Q: The target is the DprA winged helix domain-containing protein from Symbiobacterium thermophilum.

Target sequence: MTADLNAVRLEAALYFQRNPFARETPESLALRLGRPETLVEPALGQLVELQVLERRGRLYRYCRPYVAPAWDEAPSTR

Starting nanobody, numbered sequentially: QVQLVESGGGLVQAGASLRLSCAASGSGLGAGFYRMGWYRQAPGKQRELVAAISSVGDKTNYADSVKGRFTISRDRAKNMVYLQMNSLKPEDTAVYYCNFLGLSLSGLFTSWGQGTQVTVSS

A: All structures and effects on binding described here are computed predictions, not laboratory measurements.

Q: The first step is L108F. The binder's Leu108, in CDR3, rests against the target's helical residues Arg9 and Leu50. What happens?

A: The swap is predicted to weaken binding sharply, and no reliable complex emerges. A rigid ring may be hard to accommodate among these neighbors as they stand. The starting design stays.

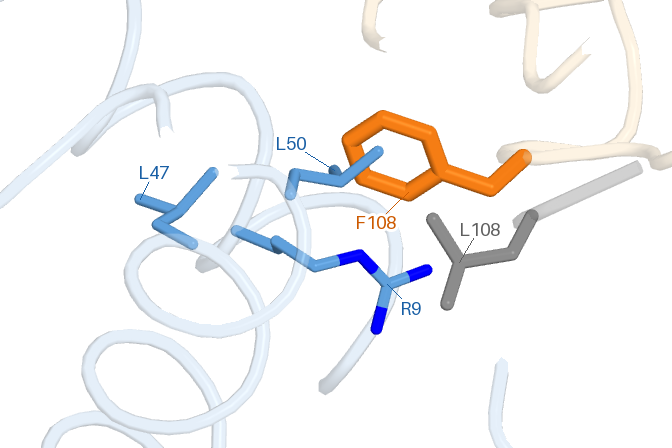
L108F laid onto the earlier pose near the target's Arg9, Leu47 and Leu50, with the old side chain gray, the new one orange and target residues blue. Only one of the repeated predictions is pictured each time, with dashes for its possible hydrogen bonds; only those that persist from model to model count as bonds in the text.

Q: What about G57Y? The binder's Gly57, in CDR2, only grazes the target's loop at Cys63, Arg64 and Pro65.

A: This is expected to enhance affinity, and it becomes the best design so far. Tyr57 lies against those residues and the target's Tyr62. The binder's Val56 loses contact with Cys63, but its Lys59 gains hydrogen bonds to the target's backbone at Arg64 and Tyr66, and its Ser54 gains one at Leu50. The ring probably covers surface that glycine left bare and settles CDR2 against the loop.

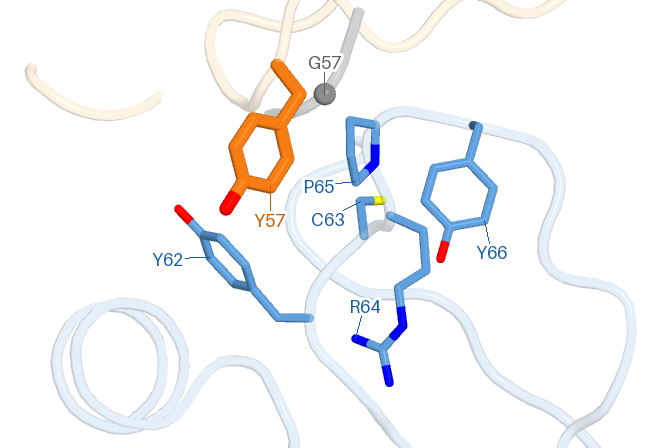
G57Y beside the target's Tyr62, Cys63, Arg64 and Pro65.

Q: With Tyr57 in place, how does V56D fare? The binder's Val56, in CDR2, touches the target's Val52 and Tyr62.

A: The predicted effect is strongly negative, with no dependable binding position, so valine stays. Burying a carboxylate against these hydrophobic side chains would likely strip it of water with little in return.

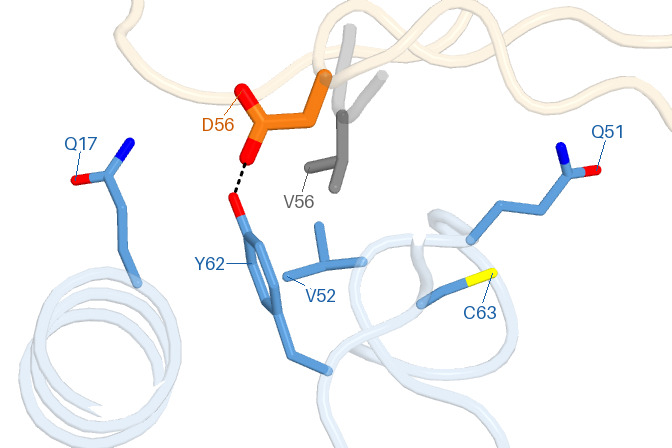
V56D near the target's Val52 and Tyr62.

Q: Next is Y57R+N61I+L101V+G107L. In the binder's CDR2, Tyr57 covers the target's Tyr62 through Pro65, and Asn61 brushes Gln51. In CDR3, Leu101 meets the target's Glu49 and Leu50, and Gly107 skims Asn6 and Arg9. What results?

A: The combination underperforms badly in silico and is dropped. The model cannot place it with confidence. Losing the tyrosine ring or shortening the binder's residue 101 could cost packing, but no single swap can be blamed.

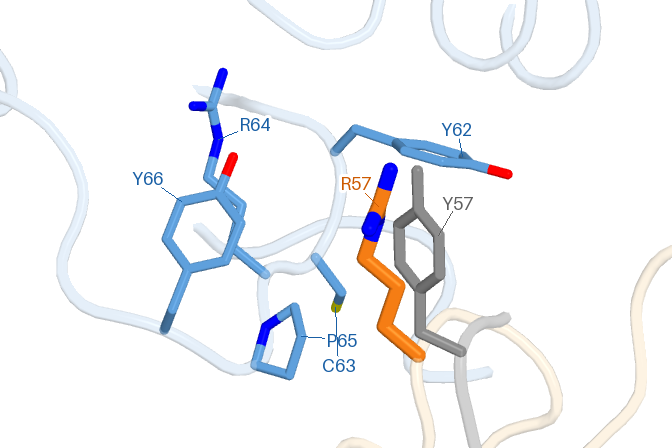
Y57R near the target's Tyr62, Cys63, Arg64 and Pro65.

Q: And K59V? The binder's Lys59, in CDR2, forms a salt bridge with the target's Glu54, touches Cys63 and hydrogen-bonds to the backbone of Arg64 and Tyr66. Its own backbone bonds to the target's Gln51.

A: It is expected to reduce affinity greatly, and no credible complex forms. Valine has neither the reach nor the charged tip for those side-chain bonds, which probably explains the result. Lysine is kept.

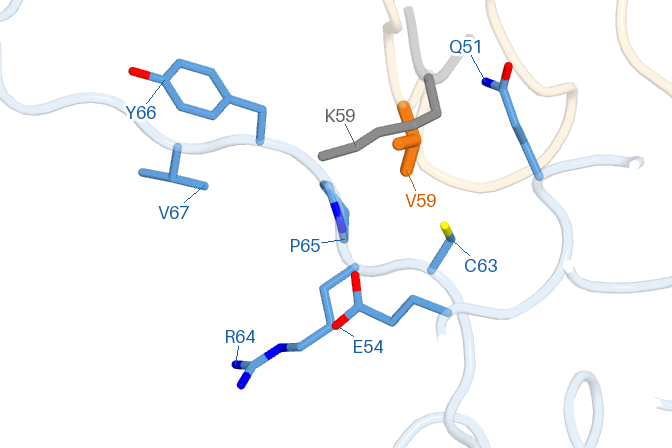
K59V near the target's Gln51, Glu54, Arg64 and Tyr66.

Q: Consider F33L+Y57G+G102S+L103V. The binder's Phe33, in CDR1, sits against the target's Ala13, Leu14, Gln17 and Val52, while Tyr57 covers Tyr62 through Pro65. In CDR3, Gly102 just reaches the target's Leu50, and Leu103 contacts Arg9. How does it compare?

A: This set is predicted to be highly deleterious and is discarded. Its placement is uncertain. Shrinking the binder's residues 33, 57 and 103 together plausibly removes too much packing surface, though their shares cannot be separated.

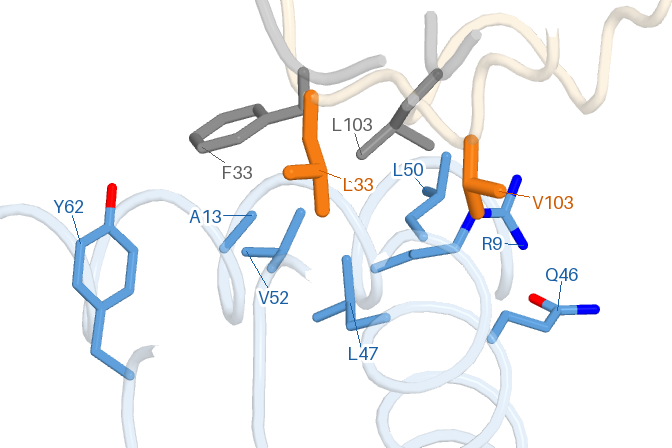
F33L and L103V laid onto the earlier pose near the target's Arg9, Ala13, Leu50 and Val52.

Q: What does L108R do? In the best design so far, the binder's Leu108 touches the target's Arg9, Gln46 and Leu50.

A: It is predicted to weaken binding, so leucine remains. Arg108 forms a salt bridge with the target's Glu49 but gives up leucine's contacts. Elsewhere, the binder's Phe33 loses the target's Gln17, Tyr57 loses Cys63, and Lys59 loses its bond to Arg64. The charge pair apparently cannot repay the lost packing.

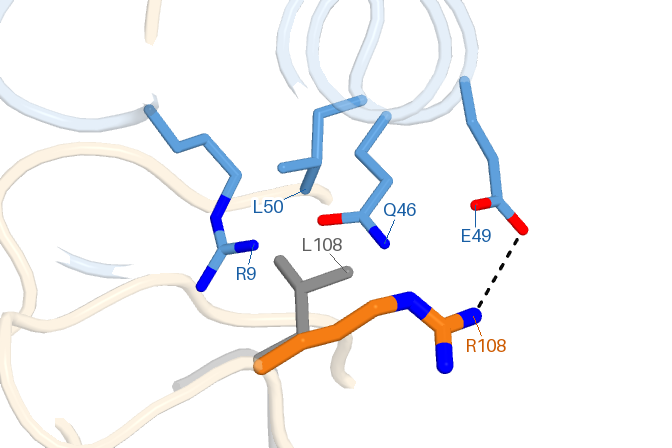
L108R among the target's Arg9, Gln46, Glu49 and Leu50.

Q: How about Y57D, replacing the binder ring that lies along the target's Tyr62, Cys63, Arg64 and Pro65?

A: A large loss of affinity is expected, and the model finds no convincing arrangement. Tyrosine stays. Since even glycine allowed a complex, the missing ring is probably only part of the cost, and a negative charge here seems unwelcome despite the target's nearby Arg64.

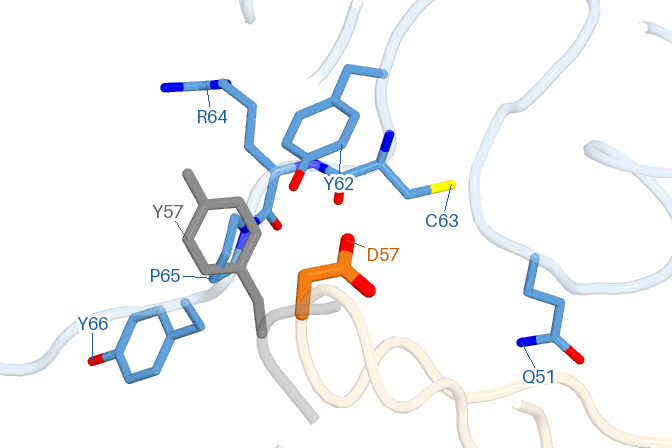
Y57D near the target's Tyr62, Cys63, Arg64 and Pro65.

Q: Now take Y57G+K59R+S104T+L105R. The binder's Tyr57 and Lys59 hold the target's loop around Arg64, with Lys59 also engaging Gln51 and Glu54. In CDR3, Ser104 has no lasting contact, while Leu105 touches the target's Leu10 and bonds through its backbone to Asn6. What is the effect?

A: The predicted effect is negative, and none of these is kept. Gly57 hardly reaches the loop, though the binder's Val56 regains the target's Cys63. Arg59 preserves the Gln51 and Glu54 interactions but lacks the bonds to Arg64 and Tyr66. Thr104 makes no stable contact, and Arg105 retains Leu10 without the Asn6 bond. A looser hold on the loop is a plausible cause, though it could reflect either CDR2 swap.

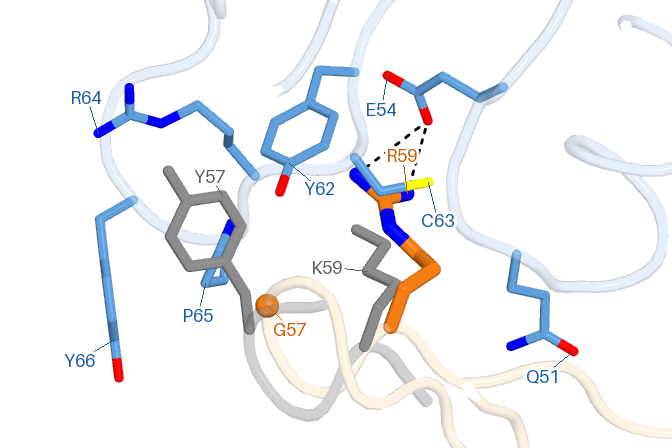
K59R and Y57G near the target's Glu54, Cys63, Arg64 and Tyr66.

Q: What comes of S54A? The binder's Ser54, in CDR2, lies against the target's Gln51 and hydrogen-bonds to the backbone of Leu50 and Gln51.

A: Alanine outperforms serine in silico and joins Tyr57 in the best design so far. It keeps the Gln51 contact while losing the hydrogen bonds, so the contacts do not explain the gain. Perhaps those bonds did not repay the cost of taking a hydroxyl out of water.

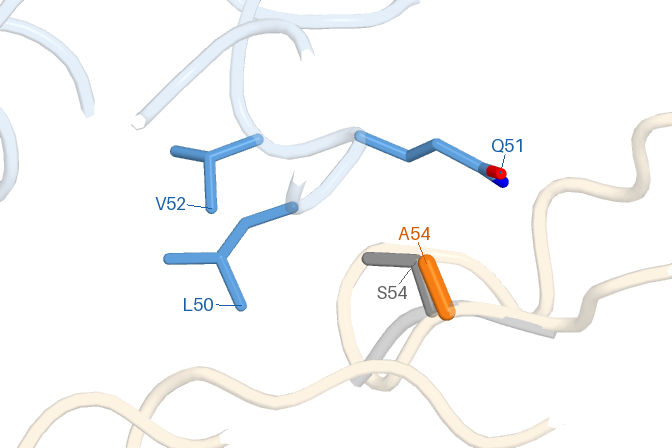
S54A beside the target's Leu50, Gln51 and Val52.

Q: And N61S, where the binder's Asn61 makes only glancing contact with the target's Gln51?

A: It is predicted to be neutral and is not carried forward. Ser61 hydrogen-bonds to Gln51, and the binder's Phe33 picks up contact with the target's Leu14. A bond at the rim may merely replace one with water.

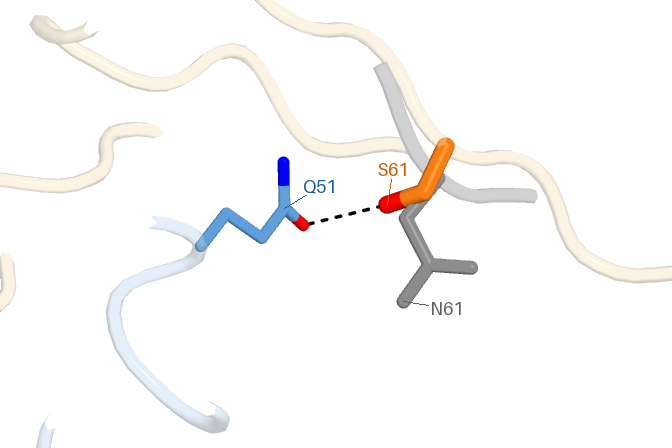
N61S beside the target's Gln51.

Q: The next step is R35L+N61D+L103F+G107Q. The binder's Arg35, in CDR1, bonds to the backbone of the target's Glu49 and lies against Leu50 and Gln51. The binder's Asn61 brushes Gln51, Leu103 touches Arg9 and Leu50, and Gly107 skims Asn6 and Arg9. How does it go?

A: Together they are predicted to weaken binding severely, leaving no trustworthy complex, and are rejected. Leucine cannot make arginine's side-chain hydrogen bond, and the larger CDR3 residues may crowd the target's helices, but neither explanation is isolated.

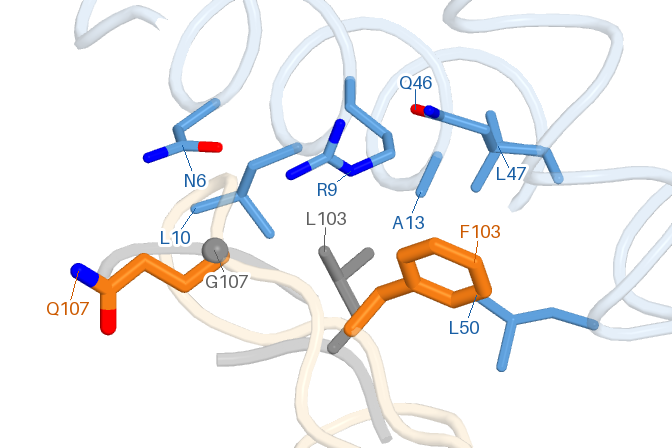
L103F and G107Q laid onto the earlier pose near the target's Asn6, Arg9, Leu10 and Leu50.

Q: What about L105T? The binder's Leu105 now sits only loosely by the target's Asn6 and Leu10.

A: Affinity is expected to stay about the same, and leucine is retained. Thr105 still grazes Leu10. With so little contact either way, there is probably little to lose.

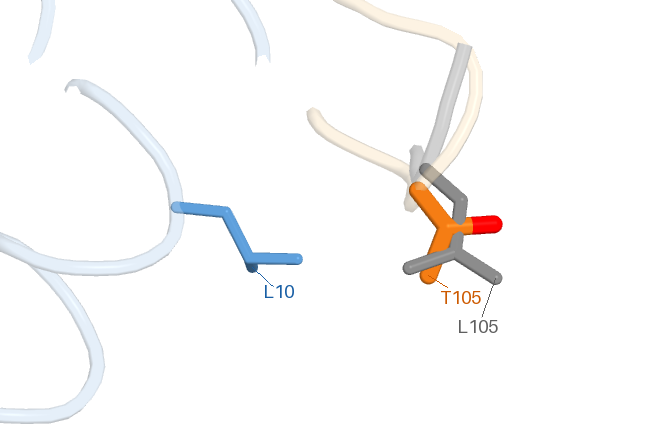
L105T near the target's Leu10.

Q: Then comes G32P+L101W+L105M+L108F. The binder's Gly32, in CDR1, has no consistent contact. Its Leu101 meets the target's Glu49 and Leu50, Leu105 grazes Asn6 and Leu10, and Leu108 touches Arg9, Gln46 and Leu50. What is predicted?

A: The combination is predicted to be beneficial, and all four swaps enter the best design so far. Pro32 lightly touches the target's Leu10, Trp101 lies against Glu49 and Leu50, Met105 settles onto Leu10, and Phe108 contacts Arg9 and Gln46. The binder's Phe33 adds the target's Leu10 and Leu14, and Arg35 gains a hydrogen bond to Gln51.

Larger side chains may cover the helices more fully, and proline may stiffen CDR1, but no swap can take the credit alone. L108F by itself was strongly unfavorable in the starting design, so its effect seems to depend on its surroundings.

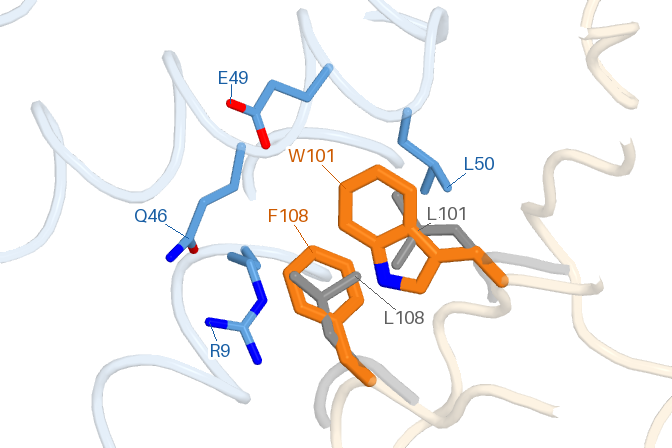
L108F and L101W against the target's Arg9, Gln46, Glu49 and Leu50.

Q: On that background, what does F33M do? The binder's Phe33 contacts the target's Leu10, Ala13, Leu14, Gln17 and Val52.

A: Methionine is expected to reduce affinity steeply, with no well-defined complex, so phenylalanine stays. A flexible chain probably cannot fill this hydrophobic patch as a broad, flat ring does.

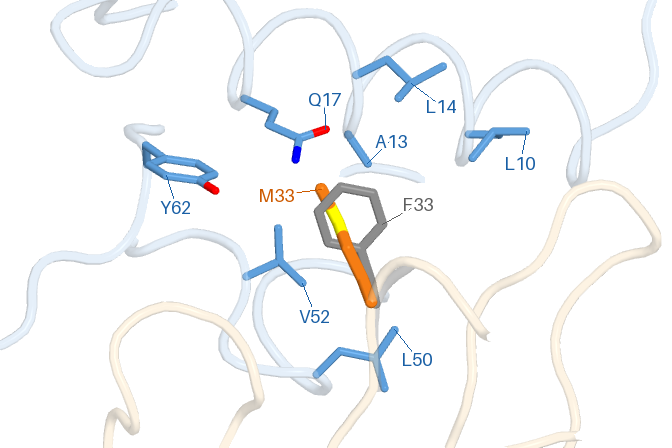
F33M near the target's Leu10, Ala13, Leu14, Gln17 and Val52.

Q: And Y34L? The binder's Tyr34, in CDR1, has only marginal contact with the target's Leu50.

A: The predicted effect is heavily negative, and the binder can no longer be placed reliably. Tyrosine is kept. Its faint target contact does not explain this, but the ring may support the binder's own loops.

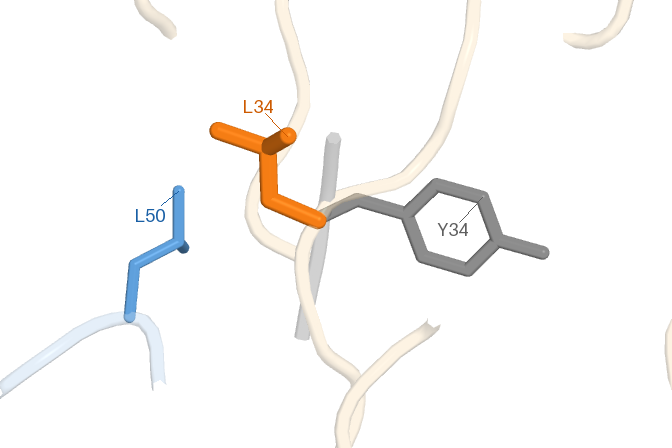
Y34L laid onto the earlier pose near the target's Leu50.

Q: How does V56I fare, given that the binder's Val56 rests on the target's Val52 and Tyr62?

A: It underperforms by a wide margin in silico and is not adopted. Ile56 touches the same residues, so the contacts offer no explanation. The space may be too tight for an added carbon.

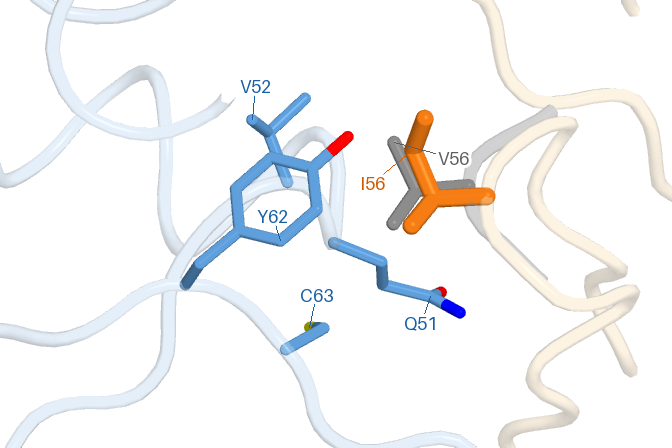
V56I beside the target's Val52 and Tyr62.

Q: Which design is best overall?

A: The one carrying G32P+S54A+G57Y+L101W+L105M+L108F. It is predicted to bind far more strongly than the starting design, with a confidently modelled interface.

Final sequence: QVQLVESGGGLVQAGASLRLSCAASGSGLGAPFYRMGWYRQAPGKQRELVAAIASVYDKTNYADSVKGRFTISRDRAKNMVYLQMNSLKPEDTAVYYCNFWGLSMSGFFTSWGQGTQVTVSS

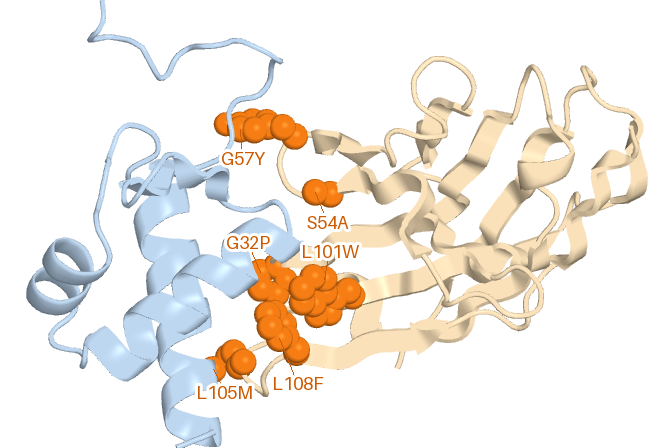
The whole final complex, with the target pale blue, the binder pale orange and side chains that differ from the start as orange spheres.

Q: What does this target want from a binder?

A: The predictions favor hydrophobic cover for its helices and neighboring loops, secured by a few polar bonds. On the binder, that means phenylalanine at 33 against the target's Leu10, Ala13, Leu14 and Val52, valine at 56, and tyrosine at 57 along the target's Tyr62 through Pro65. Position 59 favors lysine, which reaches the target's Glu54 and loop backbone, and 54 favors alanine over serine. Tyr34 is worth preserving despite its slight contact.

The binder's Arg35 bonds to the target's Glu49 and Gln51, while Trp101, Leu103, Met105 and Phe108 cover the helical surface around Arg9, Leu10, Gln46 and Leu50. These are supported mainly in combination. Positions 61 and 105 tolerate the small polar residues tried singly.

The predictions argue against aspartate at binder positions 56 or 57, isoleucine at 56, valine at 59, replacing the rings at 33 or 34, and trading packing at 108 for a salt bridge. They also caution against adopting Phe108 without the swaps that accompany it.